# Tuning a nanobody against a glutathione S-transferase domain protein

The target is a glutathione S-transferase domain protein from Actinomycetes: MEKIWHIADDADLAVARETGMYRMSTRGVTLESAGFVHCSYDHQVEDVAKALFAEDSDGLVVLVLDPDVLRSCGLTIRDEAESSSAGGEVYPHVYGPIPMDAVVAVRPAGFVDGEFVVGPPA

The starting binder is a 118-residue nanobody: QVQLVESGGGLVQAGGSLRLSCAASGFTNSDPIMAWFRRAPGKEREFVAAIILGLGWTFYTDSVKGRFTISRDHAKNTVSLQMNSLRPEDTAVYYCATYDGRGRQYYWGQGTRVTVSA

Co-folded model of the target and the binder:
């Protein structure tokens, strides 16, 4: 089973640990606004990190999610293109808040010499 | 200093279309998030749509999905909101906004008024 990844700010994870639910789609865009949490497969995560997080990369983590656990919690996962590019790459979108019980690992992350590096599970 | 200038607002009949534009300048990084919010009379400002300029990813609030399209035009820091099938409840002042990662907040333009008549 292929896990899906979500790049998060550690401040948002801290809120999610207190409330039990993670509610960000991506940096600057809430689940409430977008309707889904934007996620990546592992081969996609570096390009996303470089595009969104390289200029402000302190306190990044990767949430590792199990699609089977997410679906068992009643969440729909759709592989969808982001729509603005012809032939656009598809990404997994999780339609609903992510319960912290569905986060199978939290991995510290950041940039080292311009490369996105994901550390071992904390 | 980021500066945002909206244009294209006006009066339109229900079922009609309108295209808003936002010119942005003064960014200190290379990949801003650009968004449209709106404030209807007596209501709080609400999210409408966003685009992540470096990736071209778009996001929409449910009430506008399928009717509104956010896009960037050939000018890299100019974004547009194509609004089709307009309804009276879309009447609002529309604000262009950009996300500031340092302050973790949006910067706002002055707004452009859209009025949709029945």

The site on the target combines a largely nonpolar helical patch (Val48, Ala51, Leu52), a loop from Ser25 to Val29, a region around His38, Glu82 and Tyr91, and the acidic residues Asp9, Glu55, Asp56 and Asp58. The nanobody meets it mainly through its binding loops, CDR1, CDR2 and CDR3. Numbering is sequential along each chain and follows no antibody scheme.

All structures and binding changes here are computed rather than measured. Each variant is built on and compared with the current lead, the best design so far.

## G56L and Y106H

What happens with leucine at CDR2 position 56 and histidine at CDR3 position 106? Predicted binding is much weaker, and both are discarded. In the lead, binder Gly56 grazes target Glu82 and Ser84, while binder Tyr106 hydrogen-bonds to the target's Gly28 backbone. The variant cannot be placed reliably, and either substitution could be responsible.

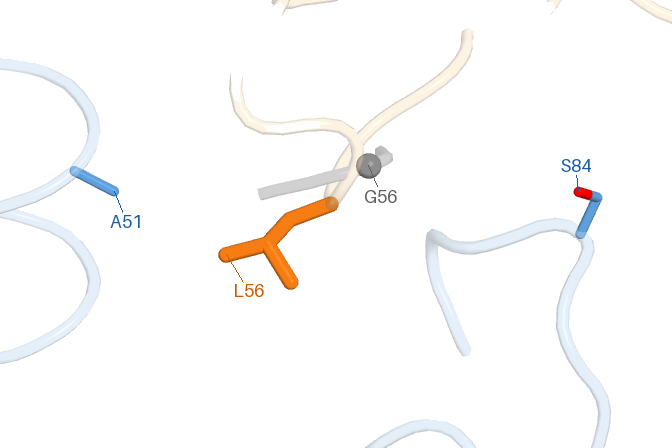
G56L is shown with target Ala51 and Ser84, the old side chain in gray, the new in orange and target residues in blue. Dashes in these pictures mark polar contacts in a single prediction; the text follows the consensus of the predictions, so the two can differ.

## N29S

Does shortening CDR1 Asn29 to serine matter? Predicted affinity is about the same, so the lead stays. Packing against target Glu55 fades to a light touch, but the binder's Ser30 backbone gains a hydrogen bond to that glutamate, perhaps compensating.

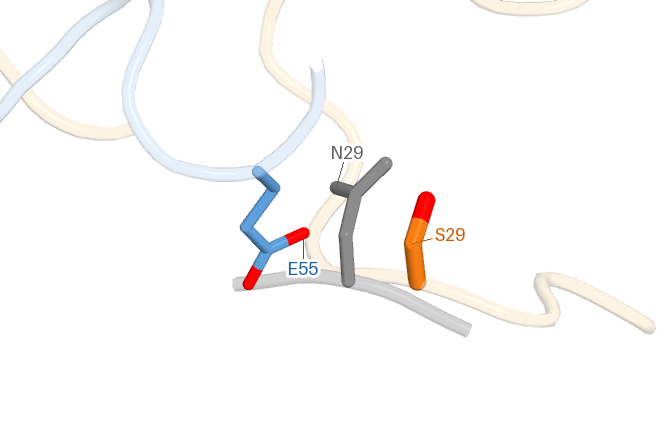
N29S is shown with target Glu55.

## S30F and L55W

How do two aromatics fare, phenylalanine in CDR1 and tryptophan in CDR2? The calculation strongly disfavors them. Binder Ser30 originally brushes target Glu55, and binder Leu55 rests on the target helix at Ala51 and Leu52. Crowding is plausible, though no dependable structure emerges to show it.

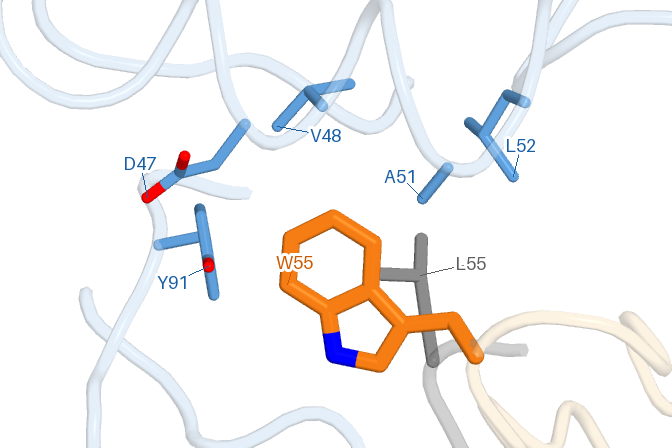
L55W is shown with target Asp47, Val48, Ala51, Leu52 and Tyr91.

## S30N and L55W

What if that tryptophan comes with a smaller, polar asparagine at position 30? Predicted affinity is again far lower. With the binder's position uncertain, the fate of its contacts with target Glu55, Ala51 and Leu52 is unknown. The shared L55W is the natural suspect, although it is not tested alone.

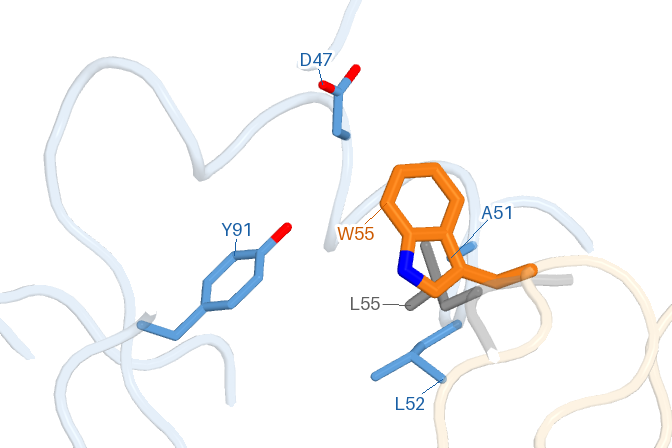
L55W appears beside target Asp47, Ala51, Leu52 and Tyr91.

## T58L

What does exchanging CDR2 Thr58 for leucine do? Predicted binding is essentially unchanged, and threonine stays. It hydrogen-bonds to target Ser83 and the Glu82 backbone. Leucine has no hydroxyl, but it packs against Ser83 and bonds to Glu82 backbone to backbone, apparently an even trade.

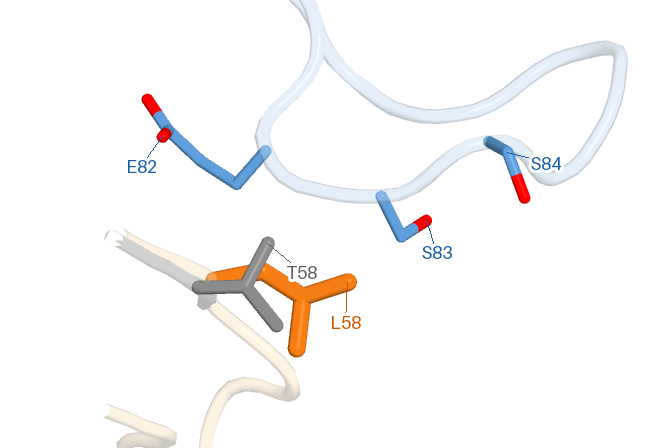
T58L is shown with target Glu82, Ser83 and Ser84.

## P32I

How does isoleucine compare with proline at CDR1 position 32? This variant is predicted to bind much more tightly and becomes the current lead. Proline makes no lasting contact, whereas isoleucine reaches target Leu52, and the binder's Ile33 now lies against target Gly28. Burying nonpolar surface probably helps, and removing proline's ring may let the loop adjust.

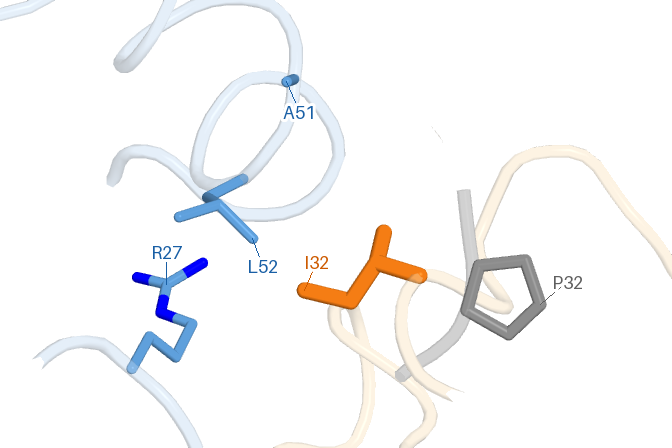
P32I is shown with target Arg27, Ala51 and Leu52.

## N29S and G101S

What follows from serines at CDR1 position 29 and CDR3 position 101? Predicted affinity is lower, so neither is kept. Binder Ser29 packs against and hydrogen-bonds to target Glu55, which Asn29 only skims in this lead. Binder Ser101 retains glycine's faint contacts with target Arg27 and Asp56 and also brushes Glu55. These contacts do not explain the loss.

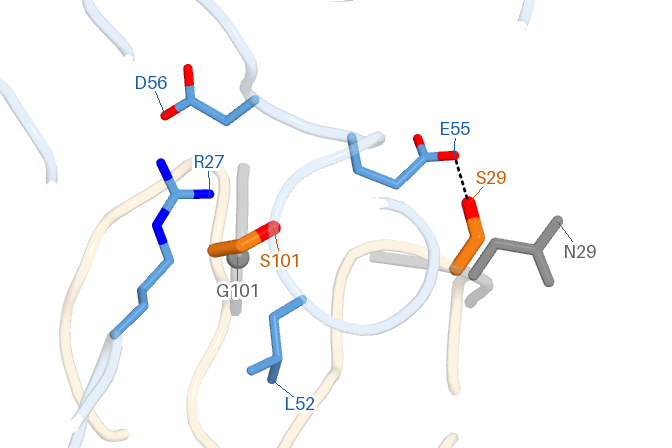
G101S and N29S are shown with target Arg27, Leu52, Glu55 and Asp56.

## I52T and T58L

What if CDR2 takes threonine at 52 together with leucine at 58? Predicted binding is much stronger, and both carry forward. Binder Thr52 keeps isoleucine's contact with target Leu52, while binder Leu58 exchanges hydrogen bonds to target Glu82 for packing against Ser83.

Nearby, binder Leu55, Trp57 and Phe59 gain packing on target Val48, Leu52 and Thr26, respectively, suggesting that the loop seats more snugly. T58L alone is neutral on the starting design, but that different background leaves the credit with the pair.

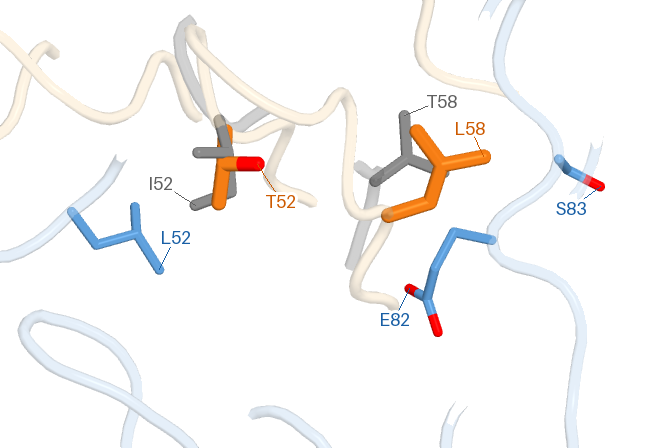
T58L and I52T are shown with target Leu52, Glu82 and Ser83.

## S30R and R104Y

How does the binder respond when CDR1 gains an arginine and CDR3 trades one for tyrosine? It is predicted to bind far more weakly. Binder Arg104 forms salt bridges with target Asp9 and Asp56, despite the target's positive Arg27 nearby. Tyrosine hydrogen-bonds to both aspartates and packs against Asp9, but offers no complementary charge. Binder positions 30 and 32 also lose their packing on target Glu55 and Leu52, so the cost may be shared.

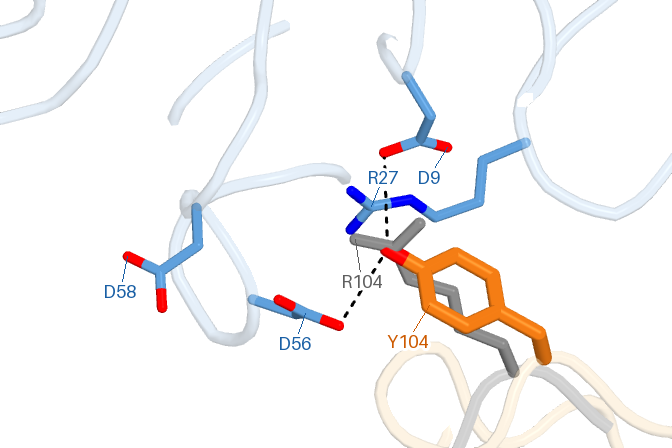
R104Y is shown with target Asp9, Arg27, Asp56 and Asp58.

## Y106H

What does histidine at CDR3 position 106 do alone? Predicted affinity is much lower, and no trustworthy binding arrangement emerges. The shorter histidine may be unable to reproduce tyrosine's hydrogen bond to the target's Gly28 backbone. This substitution could also account for the earlier result with G56L.

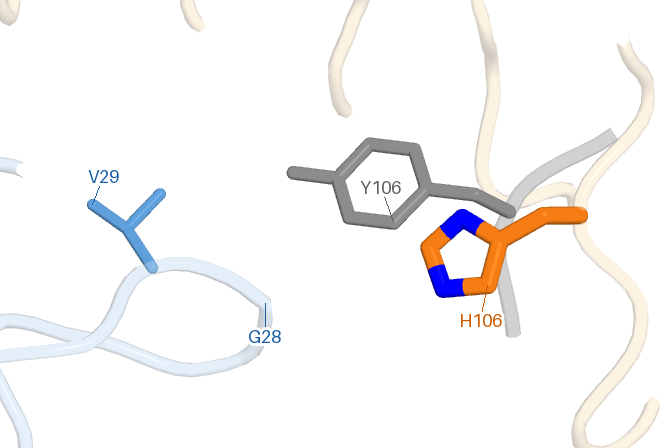
Y106H is overlaid on the earlier design's pose beside target Gly28 and Val29.

## L53V and G54I

What about valine and isoleucine at neighboring CDR2 positions 53 and 54? The pair is favored by the calculation and joins the lead. Position 53 has no persistent contact either way, but binder Ile54 packs against target Ala51, which glycine hardly reaches. That nonpolar contact may outweigh two losses: binder Ile32's packing on target Arg27, and binder Arg102's hydrogen bond to the target's Glu55 backbone. Neither substitution is tested separately.

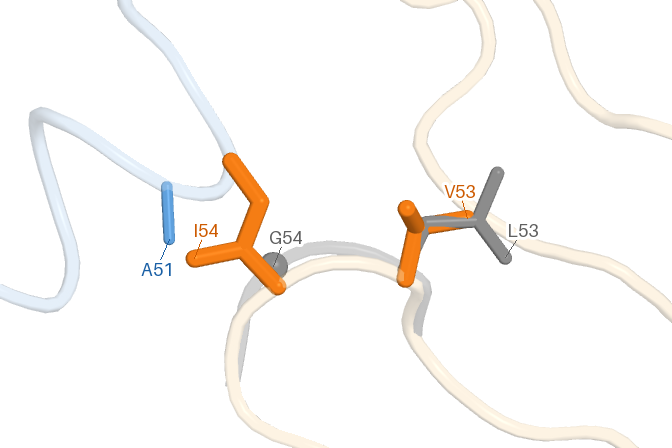
G54I and L53V are shown with target Ala51.

## S30R

How does arginine at CDR1 position 30 fare by itself? Predicted affinity holds steady, and serine stays. Both side chains lie against target Glu55, and binder Arg102 gains packing there too. This points toward R104Y as the costly half of the earlier pair, although the lead has since changed.

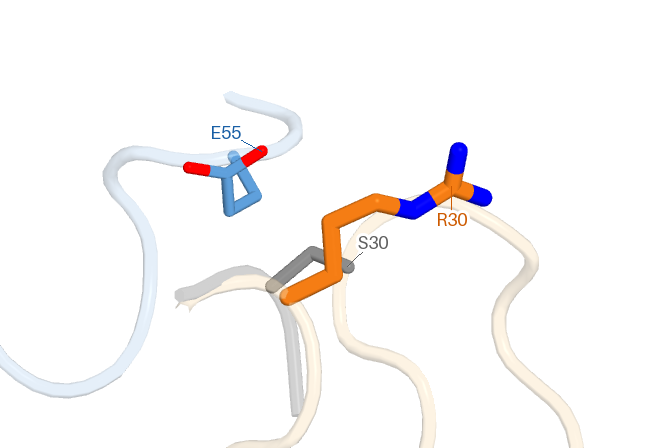
S30R is shown with target Glu55.

## N29S and Q105P

What happens when serine at 29 accompanies proline at CDR3 position 105? The variant is heavily disfavored by the calculation, and its placement is uncertain. In the lead, binder Asn29 just grazes target Glu55, and binder Gln105 makes no stable contact. Since N29S alone is neutral on the starting design, proline may be distorting the backbone between binder Arg104 and Tyr106.

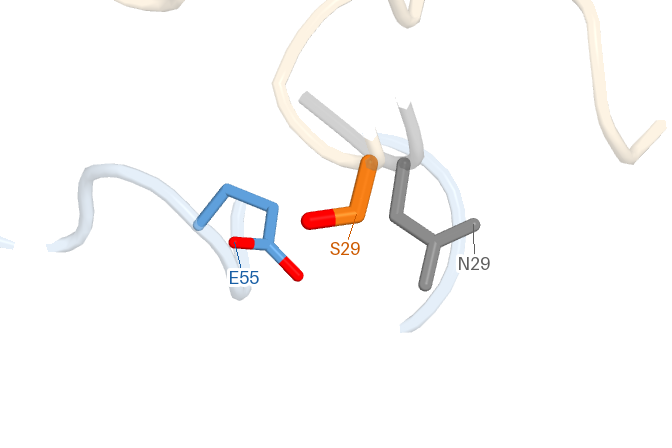
N29S appears beside target Glu55.

## G101N

Does replacing CDR3 Gly101 with asparagine make a difference? Predicted binding is about the same, so glycine remains. Where glycine lightly touches target Arg27, Glu55 and Asp56, asparagine packs against Arg27 and hydrogen-bonds to it and to the target's Leu52 backbone. Binder Asn29 also gains packing on Glu55. The cost of stripping water from polar groups may cancel these gains.

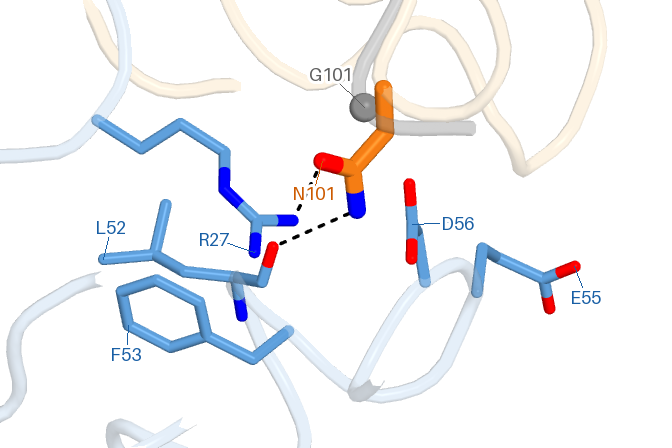
G101N is shown with target Arg27, Leu52, Phe53, Glu55 and Asp56.

## I32V and G101R

What comes of a smaller valine at CDR1 position 32 and a larger arginine at 101? Predicted affinity is far lower. Isoleucine's packing on target Leu52 dwindles to glancing contacts with Ala51 and Leu52, while binder Arg101 rests against target Glu55 without a salt bridge. Lost reach at 32 fits the earlier gain from P32I, though arginine may contribute.

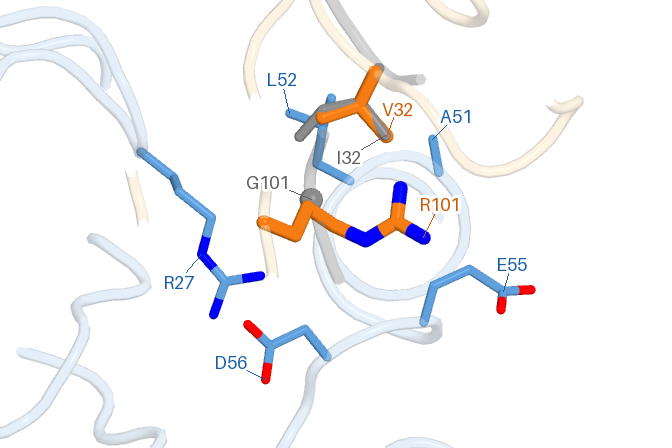
G101R and I32V are shown with target Arg27, Ala51, Leu52, Glu55 and Asp56.

## L58K and Y99T

How do lysine at CDR2 position 58 and threonine at CDR3 position 99 perform? Predicted binding is much weaker, with no reliable complex to inspect. In the lead, binder Leu58 contacts target Ser83, and binder Tyr99 covers target Arg27 and Gly28. Adding a charge or removing the broad ring could each disturb that packing.

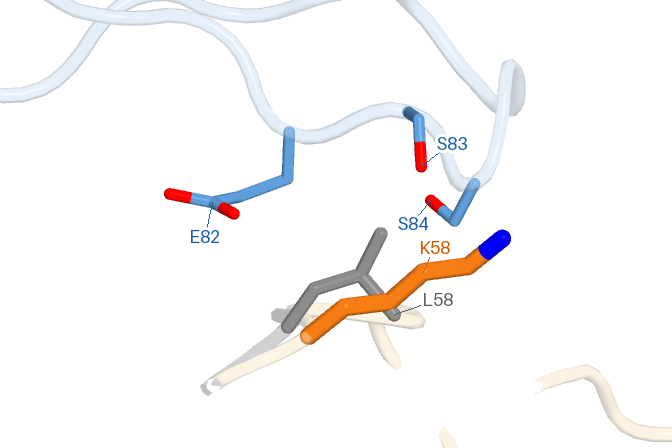
L58K is overlaid on the earlier design's pose beside target Glu82, Ser83 and Ser84.

## W57Q

What changes when CDR2 Trp57 becomes glutamine? The variant is predicted to bind more weakly, so tryptophan stays. Its rings span target Thr26, His38, Val48, Leu52, Glu82 and Tyr91. Glutamine retains only His38 and Glu82, probably being too small and polar to fill that space. Binder Ile33 also loses its packing on target Gly28.

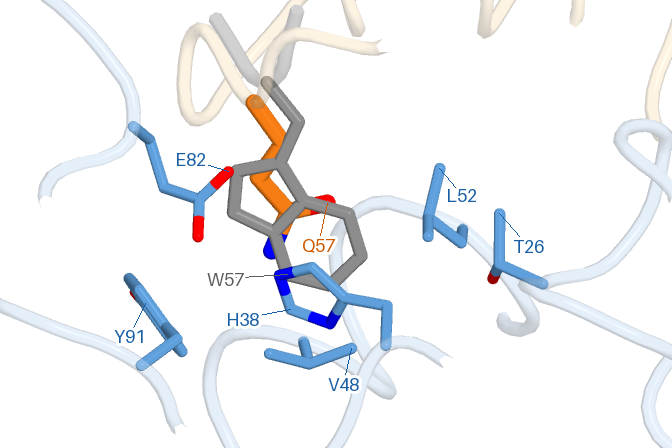
W57Q is shown with target Thr26, His38, Val48, Leu52, Glu82 and Tyr91.

## P32I, I52T, L53V, G54I and T58L together

The best design carries these five substitutions. Its interface is confidently modelled, and its predicted affinity is far higher than the starting binder's.

Its sequence is: QVQLVESGGGLVQAGGSLRLSCAASGFTNSDIIMAWFRRAPGKEREFVAAITVILGWLFYTDSVKGRFTISRDHAKNTVSLQMNSLRPEDTAVYYCATYDGRGRQYYWGQGTRVTVSA

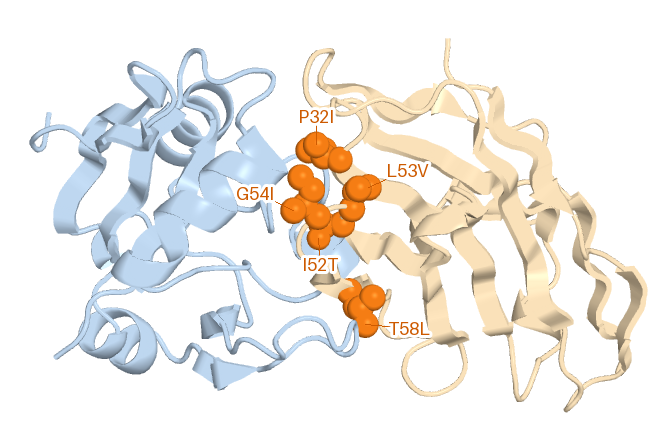
The whole complex shows the target in pale blue and the binder in pale orange, with side chains that differ from the start as orange spheres.

## What this target wants from a binder

The predictions favor medium-sized nonpolar side chains against the target's Val48, Ala51 and Leu52, supplied by binder Ile32, Ile54 and Leu55, along with the pairing of binder Thr52 and Leu58. Aromatics provide broad coverage: binder Trp57 reaches from that helix to target Tyr91, while binder Phe59 and Tyr99 cover the target loop from Thr26 to Val29, although Phe59 is never varied.

In CDR3, the calculation favors tyrosine at 106, which reaches the target's Gly28 backbone, and apparently a positive charge at 104, facing target Asp9 and Asp56. Extra polar contacts from binder positions 29, 30 and 101 bring no predicted gain.

The predictions argue directly against glutamine at binder position 57 and histidine at 106. With less certainty, because the evidence comes from pairs, they also discourage tryptophan at 55, shorter side chains at 32 or 99, lysine at 58, loss of charge at 104 and proline at 105.